Q: The target is a fungal N-terminal domain-containing protein from Herpotrichiellaceae. The binder is a nanobody, and both chains are numbered sequentially.
Target: MDLLLREEAGRAQDISEILNAVRNNDLDHEQDITLAITGLNGLSWALRELNRQIDAVNGRLRKTFANDLKLLQHSVAFTLQDVWTILGRLPRVAIAADYQDAWKELVRYCTNMGKQTLDMRLKTYELFACSLCKVLQR
Starting binder: EVQLQASGGGLVQPGGSLRLSCAASGITFRLSVFSWYRQAPGKQREVVATIRIGGGTEYQDSVEGRFTISRDMAKNTVYLQMNSLKPEDTAVYFCNAEDIKSPGEDYWGQGTQVTVSS

In silico complex, binder last:
Amino acid sequence: MDLLLREEAGRAQDISEILNAVRNNDLDHEQDITLAITGLNGLSWALRELNRQIDAVNGRLRKTFANDLKLLQHSVAFTLQDVWTILGRLPRVAIAADYQDAWKELVRYCTNMGKQTLDMRLKTYELFACSLCKVLQR
Amino acid sequence: EVQLQASGGGLVQPGGSLRLSCAASGITFRLSVFSWYRQAPGKQREVVATIRIGGGTEYQDSVEGRFTISRDMAKNTVYLQMNSLKPEDTAVYFCNAEDIKSPGEDYWGQGTQVTVSS
């Protein structure tokens, strides 16, 4: 049982819902925002599935698995916290321009880190989570 | 300033029902995650129910099917409908919010006492 995986899966789900509002207010970037939403939902599912499989293990996890799990958790938490912080700049009563600015800032954040889009980074985490699930299934 | 005001606790017999309310102000209500926590004497505070930004709900196993978390966007209020109450539900109940404006920080309401006793 790992409460951190459930928390980050919930946070990814929450961010995807915030991005729905962003998408509704930024039609020029609808497809790119949809890719990010899909990535967040895929990551959320993968983290919940990994948590379920870890909960089913009776006994200690191998040390190498535990280290890989910590790396995944830290990386996801860091990325989702940064995304959350950017989206937290939205005012309580937001207009379309505010949502468009939020998306622009999110793109800048990801582009500044080696031209990787948010959906590509999220897919990397999803695949990592899925690979850990496969290790547990043996 | 963020304010969460919980109410609706009380004394009830086993099998009874209560509805807790948490009125929220000073937050972006539609972009906040709300949870109900409870703390029984001598125990750690534990999450009971959560309602996510998109409206999805999550429950602790021991209350699923008996408790329902909900919200009213027009009133900026979160509810916990508690049915089929048991003595083990006796606790101080707290509402909690995570607002998008304060990432990584939670806001807490005052507790409201729920006592289930025959």
């Amino acid at each position: 049982m790992d409460l951190l995986l459930r928390e980050e899966a919930g946070r990814a789900q929450d961010i995807s819902e915030i991005l729905n509002a962003v998408r509704n207010n930024d039609l020029d970037h609808e497809q790119d925002i949809t890719l990010a939403i899909t990535g967040l939902n895929g990551l959320s599912w993968a983290l919940r599935e990994l948590n379920r499989q870890i909960d089913a293990v009776n006994g200690r996890l191998r040390k190498t698995f535990a280290n890989d799990l910590k790396l995944l958790q830290h990386s996801v938490a860091f990325t989702l916290q940064d995304v959350w912080t950017i989206l937290g700049r939205l005012p309580r009563v937001a207009i379309a321009a505010d949502y468009q600015d939020a998306w622009k800032e999110l793109v800048r954040y990801c582009t500044n880190m080696g031209k990787q889009t948010l959906d590509m980074r999220l897919k990397t985490y999803e695949l990592f989570a899925c690979s850990l699930c496969k290790v547990l299934q043996r | 300033e963020v304010q969460l005001q919980a109410s609706g606790g009380g004394l009830v017999q086993p099998g009874g029902s209560l509805r807790l309310s948490c009125a929220a102000s000073g937050i972006t209500f539609r972009l906040s995650v709300f949870s109900w926590y409870r703390q029984a004497p001598g125990k750690q505070r534990e999450v009971v129910a959560t309602i996510r930004i998109g409206g999805g709900t999550e429950y602790q196993d021991s209350v699923e099917g008996r408790f329902t978390i909900s919200r009213d966007m027009a009133k900026n209020t979160v509810y916990l409908q508690m049915n089929s109450l048991k003595p083990e539900d006796t606790a101080v109940y707290f509402c909690n919010a995570e607002d998008i404006k304060s990432p990584g920080e939670d806001y807490w309401g005052q507790g409201t006492q729920v006592t289930v006793s025959s």
What does the site look like?

A: The structures and the binding effects discussed here are all calculated; none is measured. The site is mostly helical, with a short loop at Leu90, Pro91 and Arg92. Ile18, Ala21, Trp84 and Leu87 of the target offer greasy surface. Around them lie acids (Glu7, Asp14, Glu17) and bases (Arg11, Arg92). In the starting model, binder Ile53 and Ile100 cover greasy surface, Arg52 pairs with target Asp14, Glu98 pairs with target Arg11, and Arg30 hydrogen-bonds to target Tyr99.

Q: Take T28A first. Thr28, in CDR1, packs against target Arg92. What does the edit do?

A: It is predicted to be harmless, neither gain nor loss, so the starting design remains the current lead. Ala28 only grazes Arg92, but binder Asp99 now forms a salt bridge with that arginine and Lys101 packs on it. Those contacts may make up for the smaller side chain.

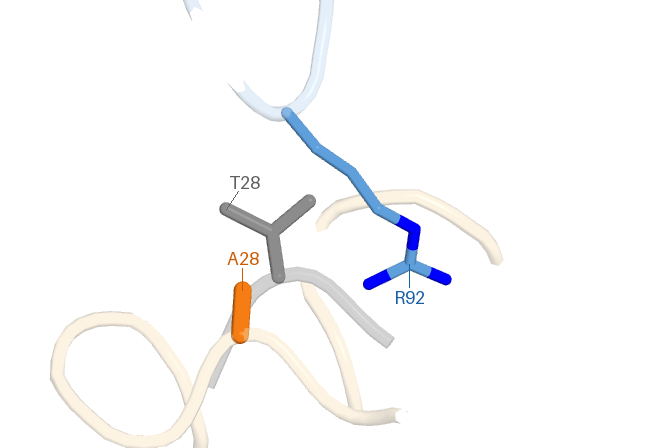
T28A in close-up, with the old side chain gray, the new one orange and target Arg92 blue. These views use one predicted model apiece and draw its polar contacts as dashes; the text counts only contacts that most of the models share.

Q: Next, L31P with G54E. Leu31 in CDR1 lightly touches target Ile18, and Gly54 in CDR2 lightly touches target Glu17. How does this mutant fare?

A: Its predicted affinity is lower, and the current lead stays. The model can't place the mutant reliably, so there are no new contacts to read. Glu54 would bring negative charge near target Glu17 and Asp14, a plausible problem, but the pair doesn't show which edit does the damage.

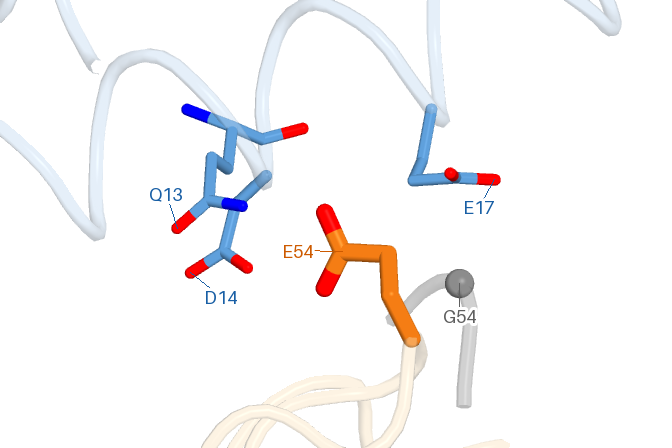
G54E beside target residues Gln13, Asp14 and Glu17.

Q: What about three edits in CDR1: T28I, L31Y and V33I? Thr28 packs on target Arg92, while Leu31 and Val33 make only slight contact with target Ile18 and Asp14.

A: This mutant is predicted to bind better and becomes the current lead, carrying all three edits. Ile28 still packs on Arg92, Tyr31 packs on Ile18 and hydrogen-bonds to Tyr99, and Ile33 packs on Asp14. Larger side chains probably fill the contact more fully, though the gain can't be assigned to any one of them.

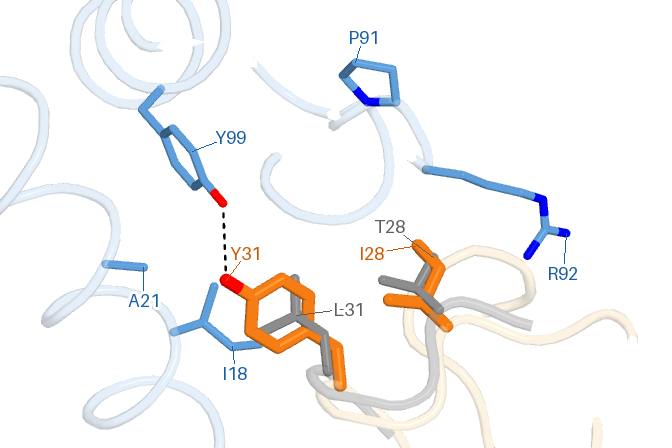
L31Y and T28I near target residues Ile18, Ala21, Pro91, Arg92 and Tyr99.

Q: Now CDR3, with I100N and K101R. Ile100 sits among target Ile18, Trp84, Leu87 and Gly88; the Lys101 side chain hydrogen-bonds to the backbone of target Gly88 and Leu90.

A: Predicted affinity is much lower, so neither edit is kept. No dependable pose emerges. Asn100 would put a polar group against a greasy surface, which likely hurts, but K101R changes at the same time.

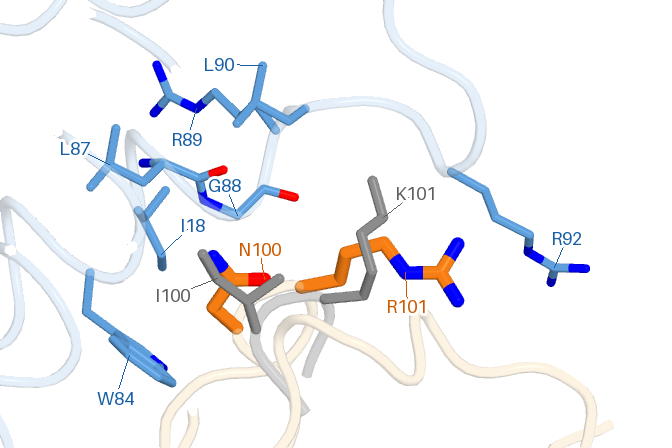
I100N and K101R, with target residues including Ile18, Trp84, Leu87, Gly88 and Leu90.

Q: And R30I with G104S? Arg30 in CDR1 hydrogen-bonds to target Tyr99, whereas Gly104 in CDR3 has no steady contact with the target.

A: The pair is predicted to be strongly harmful, and the current lead is unchanged. The mutant's interface is too uncertain to describe. Ile30 has no polar side-chain group to replace the bond to Tyr99, a likely reason, although G104S isn't tested apart from it.

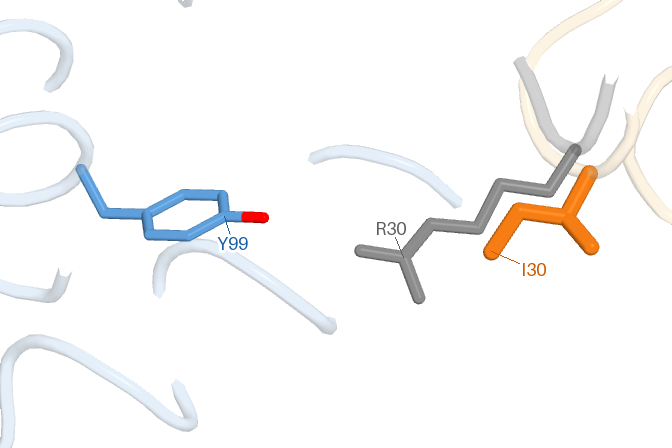
R30I close to target Tyr99.

Q: Then Y31F with I100L. Tyr31 packs on target Ile18 and hydrogen-bonds to target Tyr99, and Ile100 fills the greasy area around target Trp84 and Leu87.

A: The mutant is predicted to bind better, and both edits go forward in the new current lead. Phe31 gives up the bond to Tyr99 but packs on Ile18 and Ala21. Leu100 touches the same residues as Ile100 did. The backbone bond from binder Gly26 to target Arg92 is lost. A fully nonpolar ring may suit Ile18 and Ala21, but the two edits share the credit.

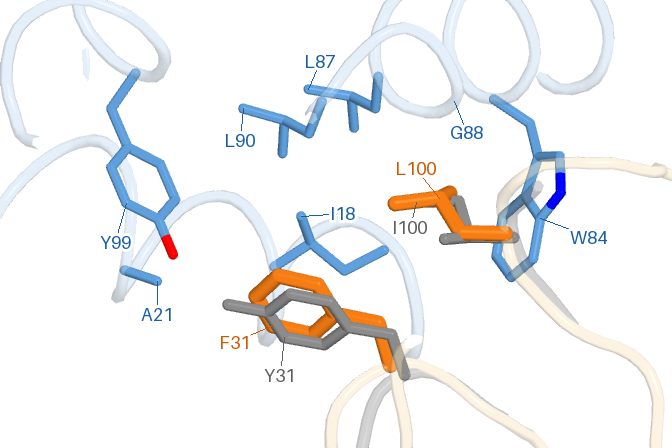
I100L and Y31F, with target residues including Ile18, Ala21, Trp84, Leu87 and Tyr99.

Q: How about I27E and F31N in CDR1? The backbone of Ile27 hydrogen-bonds to target Arg92, and Phe31 packs on target Ile18 and Ala21.

A: Together they are predicted to be very harmful, and the current lead holds. The modelled placement isn't reliable enough to list contacts. Asn31 is smaller and polar, so it probably covers the greasy patch poorly; what I27E contributes is unresolved.

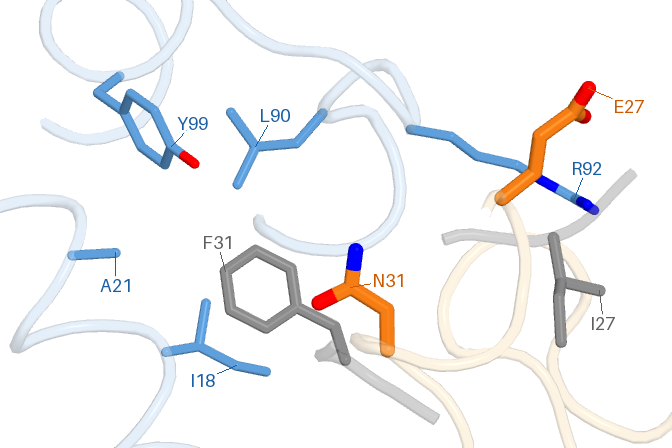
F31N and I27E, with target residues including Ile18, Ala21, Arg92 and Tyr99.

Q: What happens with K101R alone? Lys101 uses its side chain to hydrogen-bond to the backbone of target Gly88 and Leu90.

A: Predicted affinity is essentially unchanged, and the edit isn't carried forward. Arg101 keeps the bond to Leu90 but not the one to Gly88. Both side chains are long and positively charged, which likely explains the tolerance. It also casts more suspicion on I100N in the earlier pair, although the background has since changed.

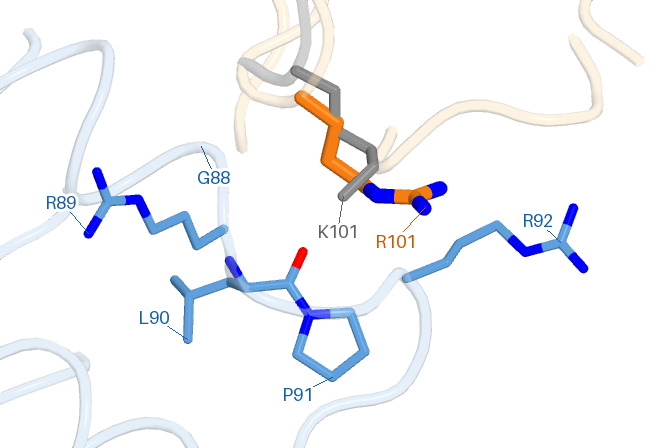
K101R near target residues Gly88, Arg89, Leu90, Pro91 and Arg92.

Q: And I28Y with K101T? Ile28 packs on target Arg92, and Lys101 holds the backbone of target Gly88 and Leu90.

A: This mutant is predicted to bind much worse, so the current lead survives. Its pose can't be trusted. Thr101 is short and uncharged, and may not reach the bonds that lysine makes, but the effect of I28Y can't be separated.

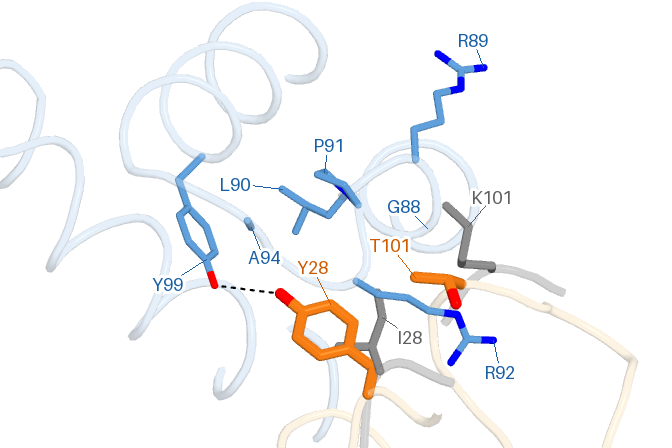
I28Y and K101T, with target residues including Gly88, Leu90, Arg92 and Tyr99.

Q: Consider F31W, G54D and K101S together. Phe31 packs on target Ile18 and Ala21, Gly54 lightly touches target Glu17, and Lys101 bonds to the backbone of target Gly88 and Leu90.

A: Predicted affinity drops sharply, and none of the three is kept. Again the model settles on no clear arrangement. Ser101 is probably too short to replace lysine, yet with three edits at once the blame stays shared.

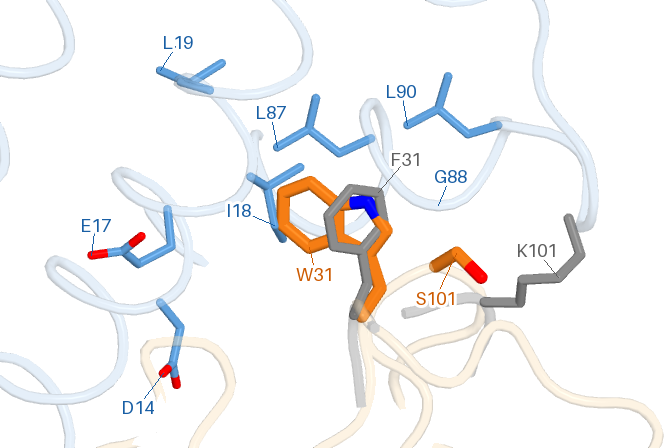
F31W and K101S laid onto the earlier design's pose, near target residues including Ile18, Leu87, Gly88 and Leu90.

Q: Now P103W on its own. Pro103, in CDR3, packs on target Trp84.

A: The edit is predicted to be helpful, and Trp103 joins the current lead. It packs on Arg11, Leu80, Gln81 and Trp84, and the backbone of neighboring Ser102 gains a hydrogen bond to Trp84. The large aromatic side chain likely covers much more of the helix surface than proline does. Here the credit belongs to a single edit.

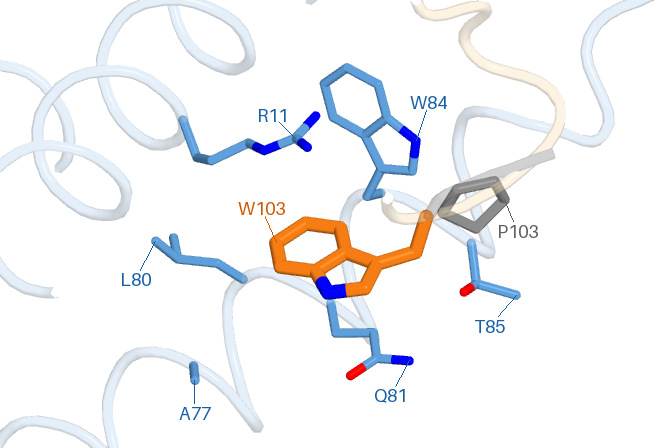
P103W, with target residues including Arg11, Leu80, Gln81 and Trp84.

Q: What of F31W with G54N? Phe31 now packs on target Ile18, Ala21 and Tyr99, while Gly54 scarcely meets target Glu17.

A: The mutant is predicted to bind much worse, and the current lead stays. Yet contacts are added: Trp31, Asn54 and binder Ile53 all pack on Glu17, and Arg52 bonds to the backbone of Gly10. What disappears is the Arg30 hydrogen bond to Tyr99. That loss may matter, but the contacts alone don't explain so large a drop.

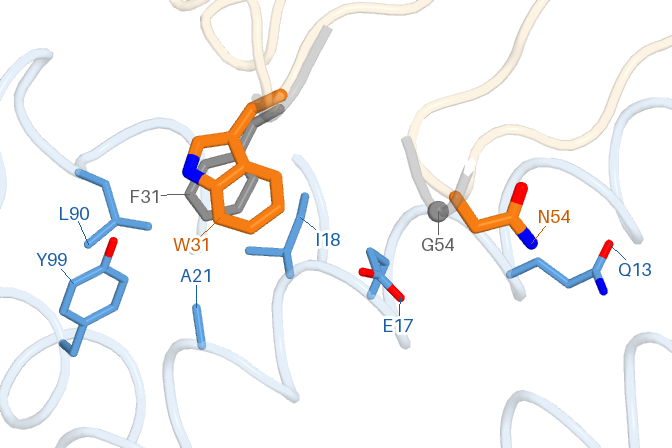
F31W and G54N, with target residues including Gln13, Glu17, Ile18, Ala21 and Tyr99.

Q: Does W103G change the picture? Trp103 packs on target Arg11, Leu80, Gln81 and Trp84.

A: It is predicted to be harmful, so Trp103 stays. Gly103 makes a backbone hydrogen bond to Gln81, but the broad packing is gone, as is the Ser102 bond to Trp84. With no side chain, glycine likely leaves that surface uncovered.

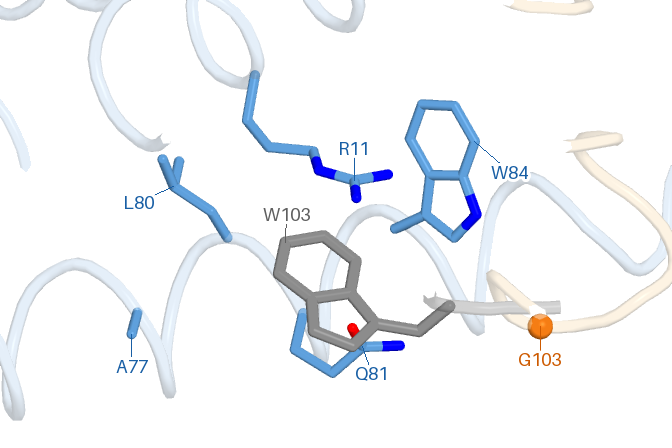
W103G beside target residues Arg11, Ala77, Leu80, Gln81 and Trp84.

Q: Next come G26D and F31W. Gly26 in CDR1 lightly touches target Arg92, and Phe31 packs on target Ile18, Ala21 and Tyr99.

A: Predicted affinity is lower, and neither edit is adopted. Asp26 gains a salt bridge and a backbone hydrogen bond with Arg92, so the contacts look better there. Trp31 keeps Ile18 and Ala21 but loses Tyr99. Tryptophan may simply be too bulky for this spot, though no test isolates it.

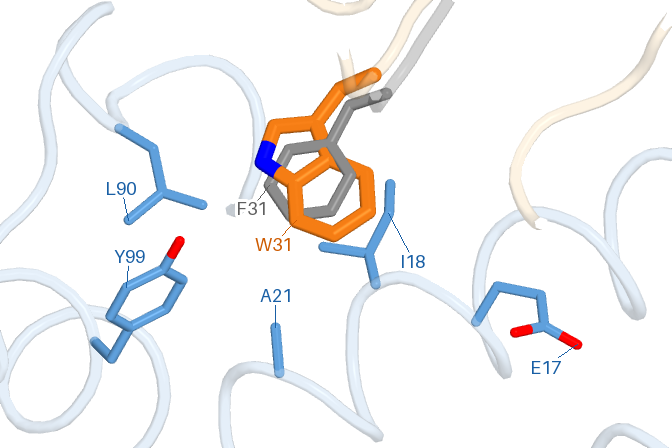
F31W near target residues Glu17, Ile18, Ala21, Leu90 and Tyr99.

Q: And G54S with D99E? Gly54 just brushes target Glu17, and Asp99, in CDR3, just brushes target Trp84.

A: This mutant is predicted to bind better and becomes the current lead with both edits. Ser54 packs on Gln13 and makes a backbone hydrogen bond to Asp14; Glu99 forms a salt bridge with Arg92. Arg52 also gains a salt bridge with Glu7, while Phe31 loses Tyr99 and Ile33 loses Asp14. Added charge pairing is a likely benefit, but the edits aren't separated.

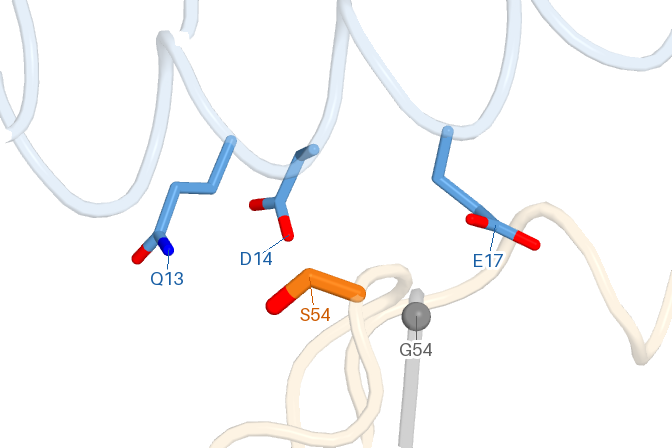
G54S beside target residues Gln13, Asp14 and Glu17.

Q: How does E98K with K101V do? Glu98 forms a salt bridge with target Arg11, and the Lys101 side chain bonds to the backbone of target Leu90.

A: It is predicted to be severely harmful, and the current lead remains. Lys98 has no steady contact, Val101 packs on Arg92 instead of bonding to Leu90, and Trp103 shifts its packing away from Arg11 and Leu80 to Thr85. Lys98 would repel Arg11 rather than pair with it, a probable cause alongside the loss at 101.

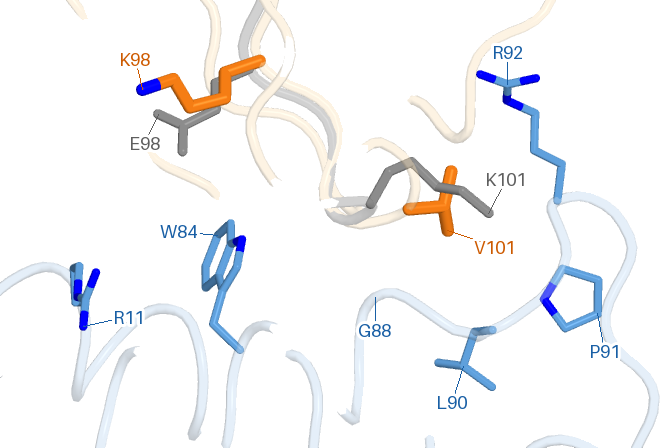
K101V and E98K, with target residues including Arg11, Trp84, Leu90 and Arg92.

Q: What about I28T, which restores the original residue? Ile28 packs on target Arg92.

A: The edit is predicted to be neutral, and Ile28 is retained. Thr28 hardly meets Arg92, so this packing probably adds little. The earlier CDR1 gain may therefore owe more to positions 31 or 33, though the surroundings differ now.

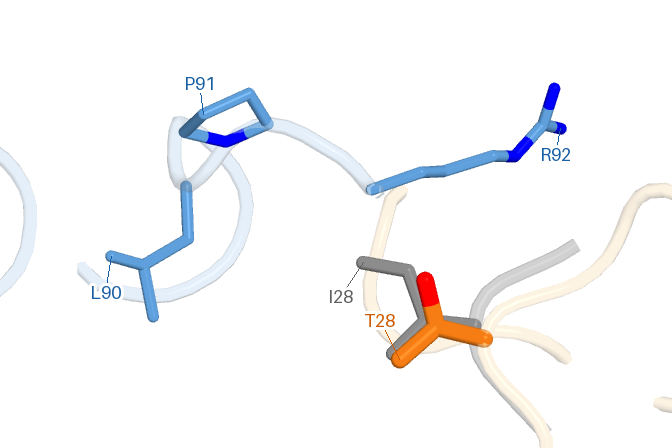
I28T near target residues Leu90, Pro91 and Arg92.

Q: And E99Y? Glu99 holds a salt bridge with target Arg92.

A: The mutant is predicted to bind worse, so Glu99 stays. Tyr99 of the binder only skims target Trp84. The backbone bond from Gly26 to Arg92 and the Lys101 bond to Leu90 also vanish. Tyrosine carries no negative charge to pair with Arg92, which likely accounts for part of the loss.

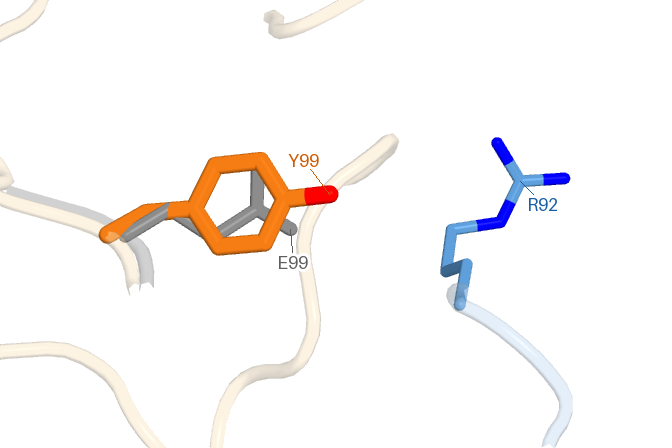
E99Y near target Arg92.

Q: Which design stands at the end, and how does it compare with the start?

A: It is the lead formed by G54S and D99E, which also carries Ile28, Phe31, Ile33, Leu100 and Trp103. Its predicted affinity is much higher than the starting design's, and its modelled interface is confident.
Final binder: EVQLQASGGGLVQPGGSLRLSCAASGIIFRFSIFSWYRQAPGKQREVVATIRISGGTEYQDSVEGRFTISRDMAKNTVYLQMNSLKPEDTAVYFCNAEELKSWGEDYWGQGTQVTVSS

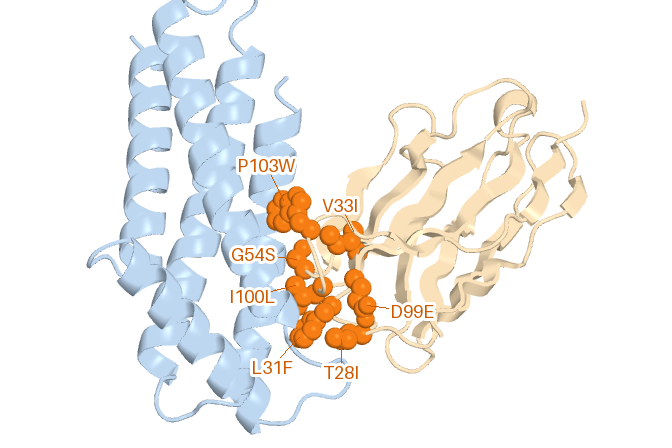
The whole final complex, target pale blue and binder pale orange, with side chains that differ from the start as orange spheres.

Q: So what does this target want from a binder?

A: The predictions favor a greasy center with charges matched around it. At 100, a branched nonpolar side chain, Ile or Leu, suits target Ile18, Trp84 and Leu87; Asn appears only in a failed pair. At 31, Phe looks suitable against Ile18 and Ala21, while Trp, Asn and Pro all occur in losing combinations. At 103, a large aromatic is the clearest lesson: Trp improves on Pro, and Gly loses.

For charge, keep an acid at 98 for Arg11 and Glu at 99 for Arg92; only the loss with Tyr99 is isolated. Keep Arg30 for Tyr99 and a long, basic residue at 101 for the loop backbone. Lys and Arg are equivalent there when tested alone, while Thr, Ser and Val appear in losing mutants. Arg52 and Ile53, never varied, anchor the Asp14 side in the final model.

Position 28 is forgiving of Ala, Thr or Ile. At 54, small Ser is compatible with a gain, while Glu, Asp and Asn come only with losses, so avoiding them is sensible but unproven. Above all, don't just count contacts: some mutants gain them and are still predicted to bind worse.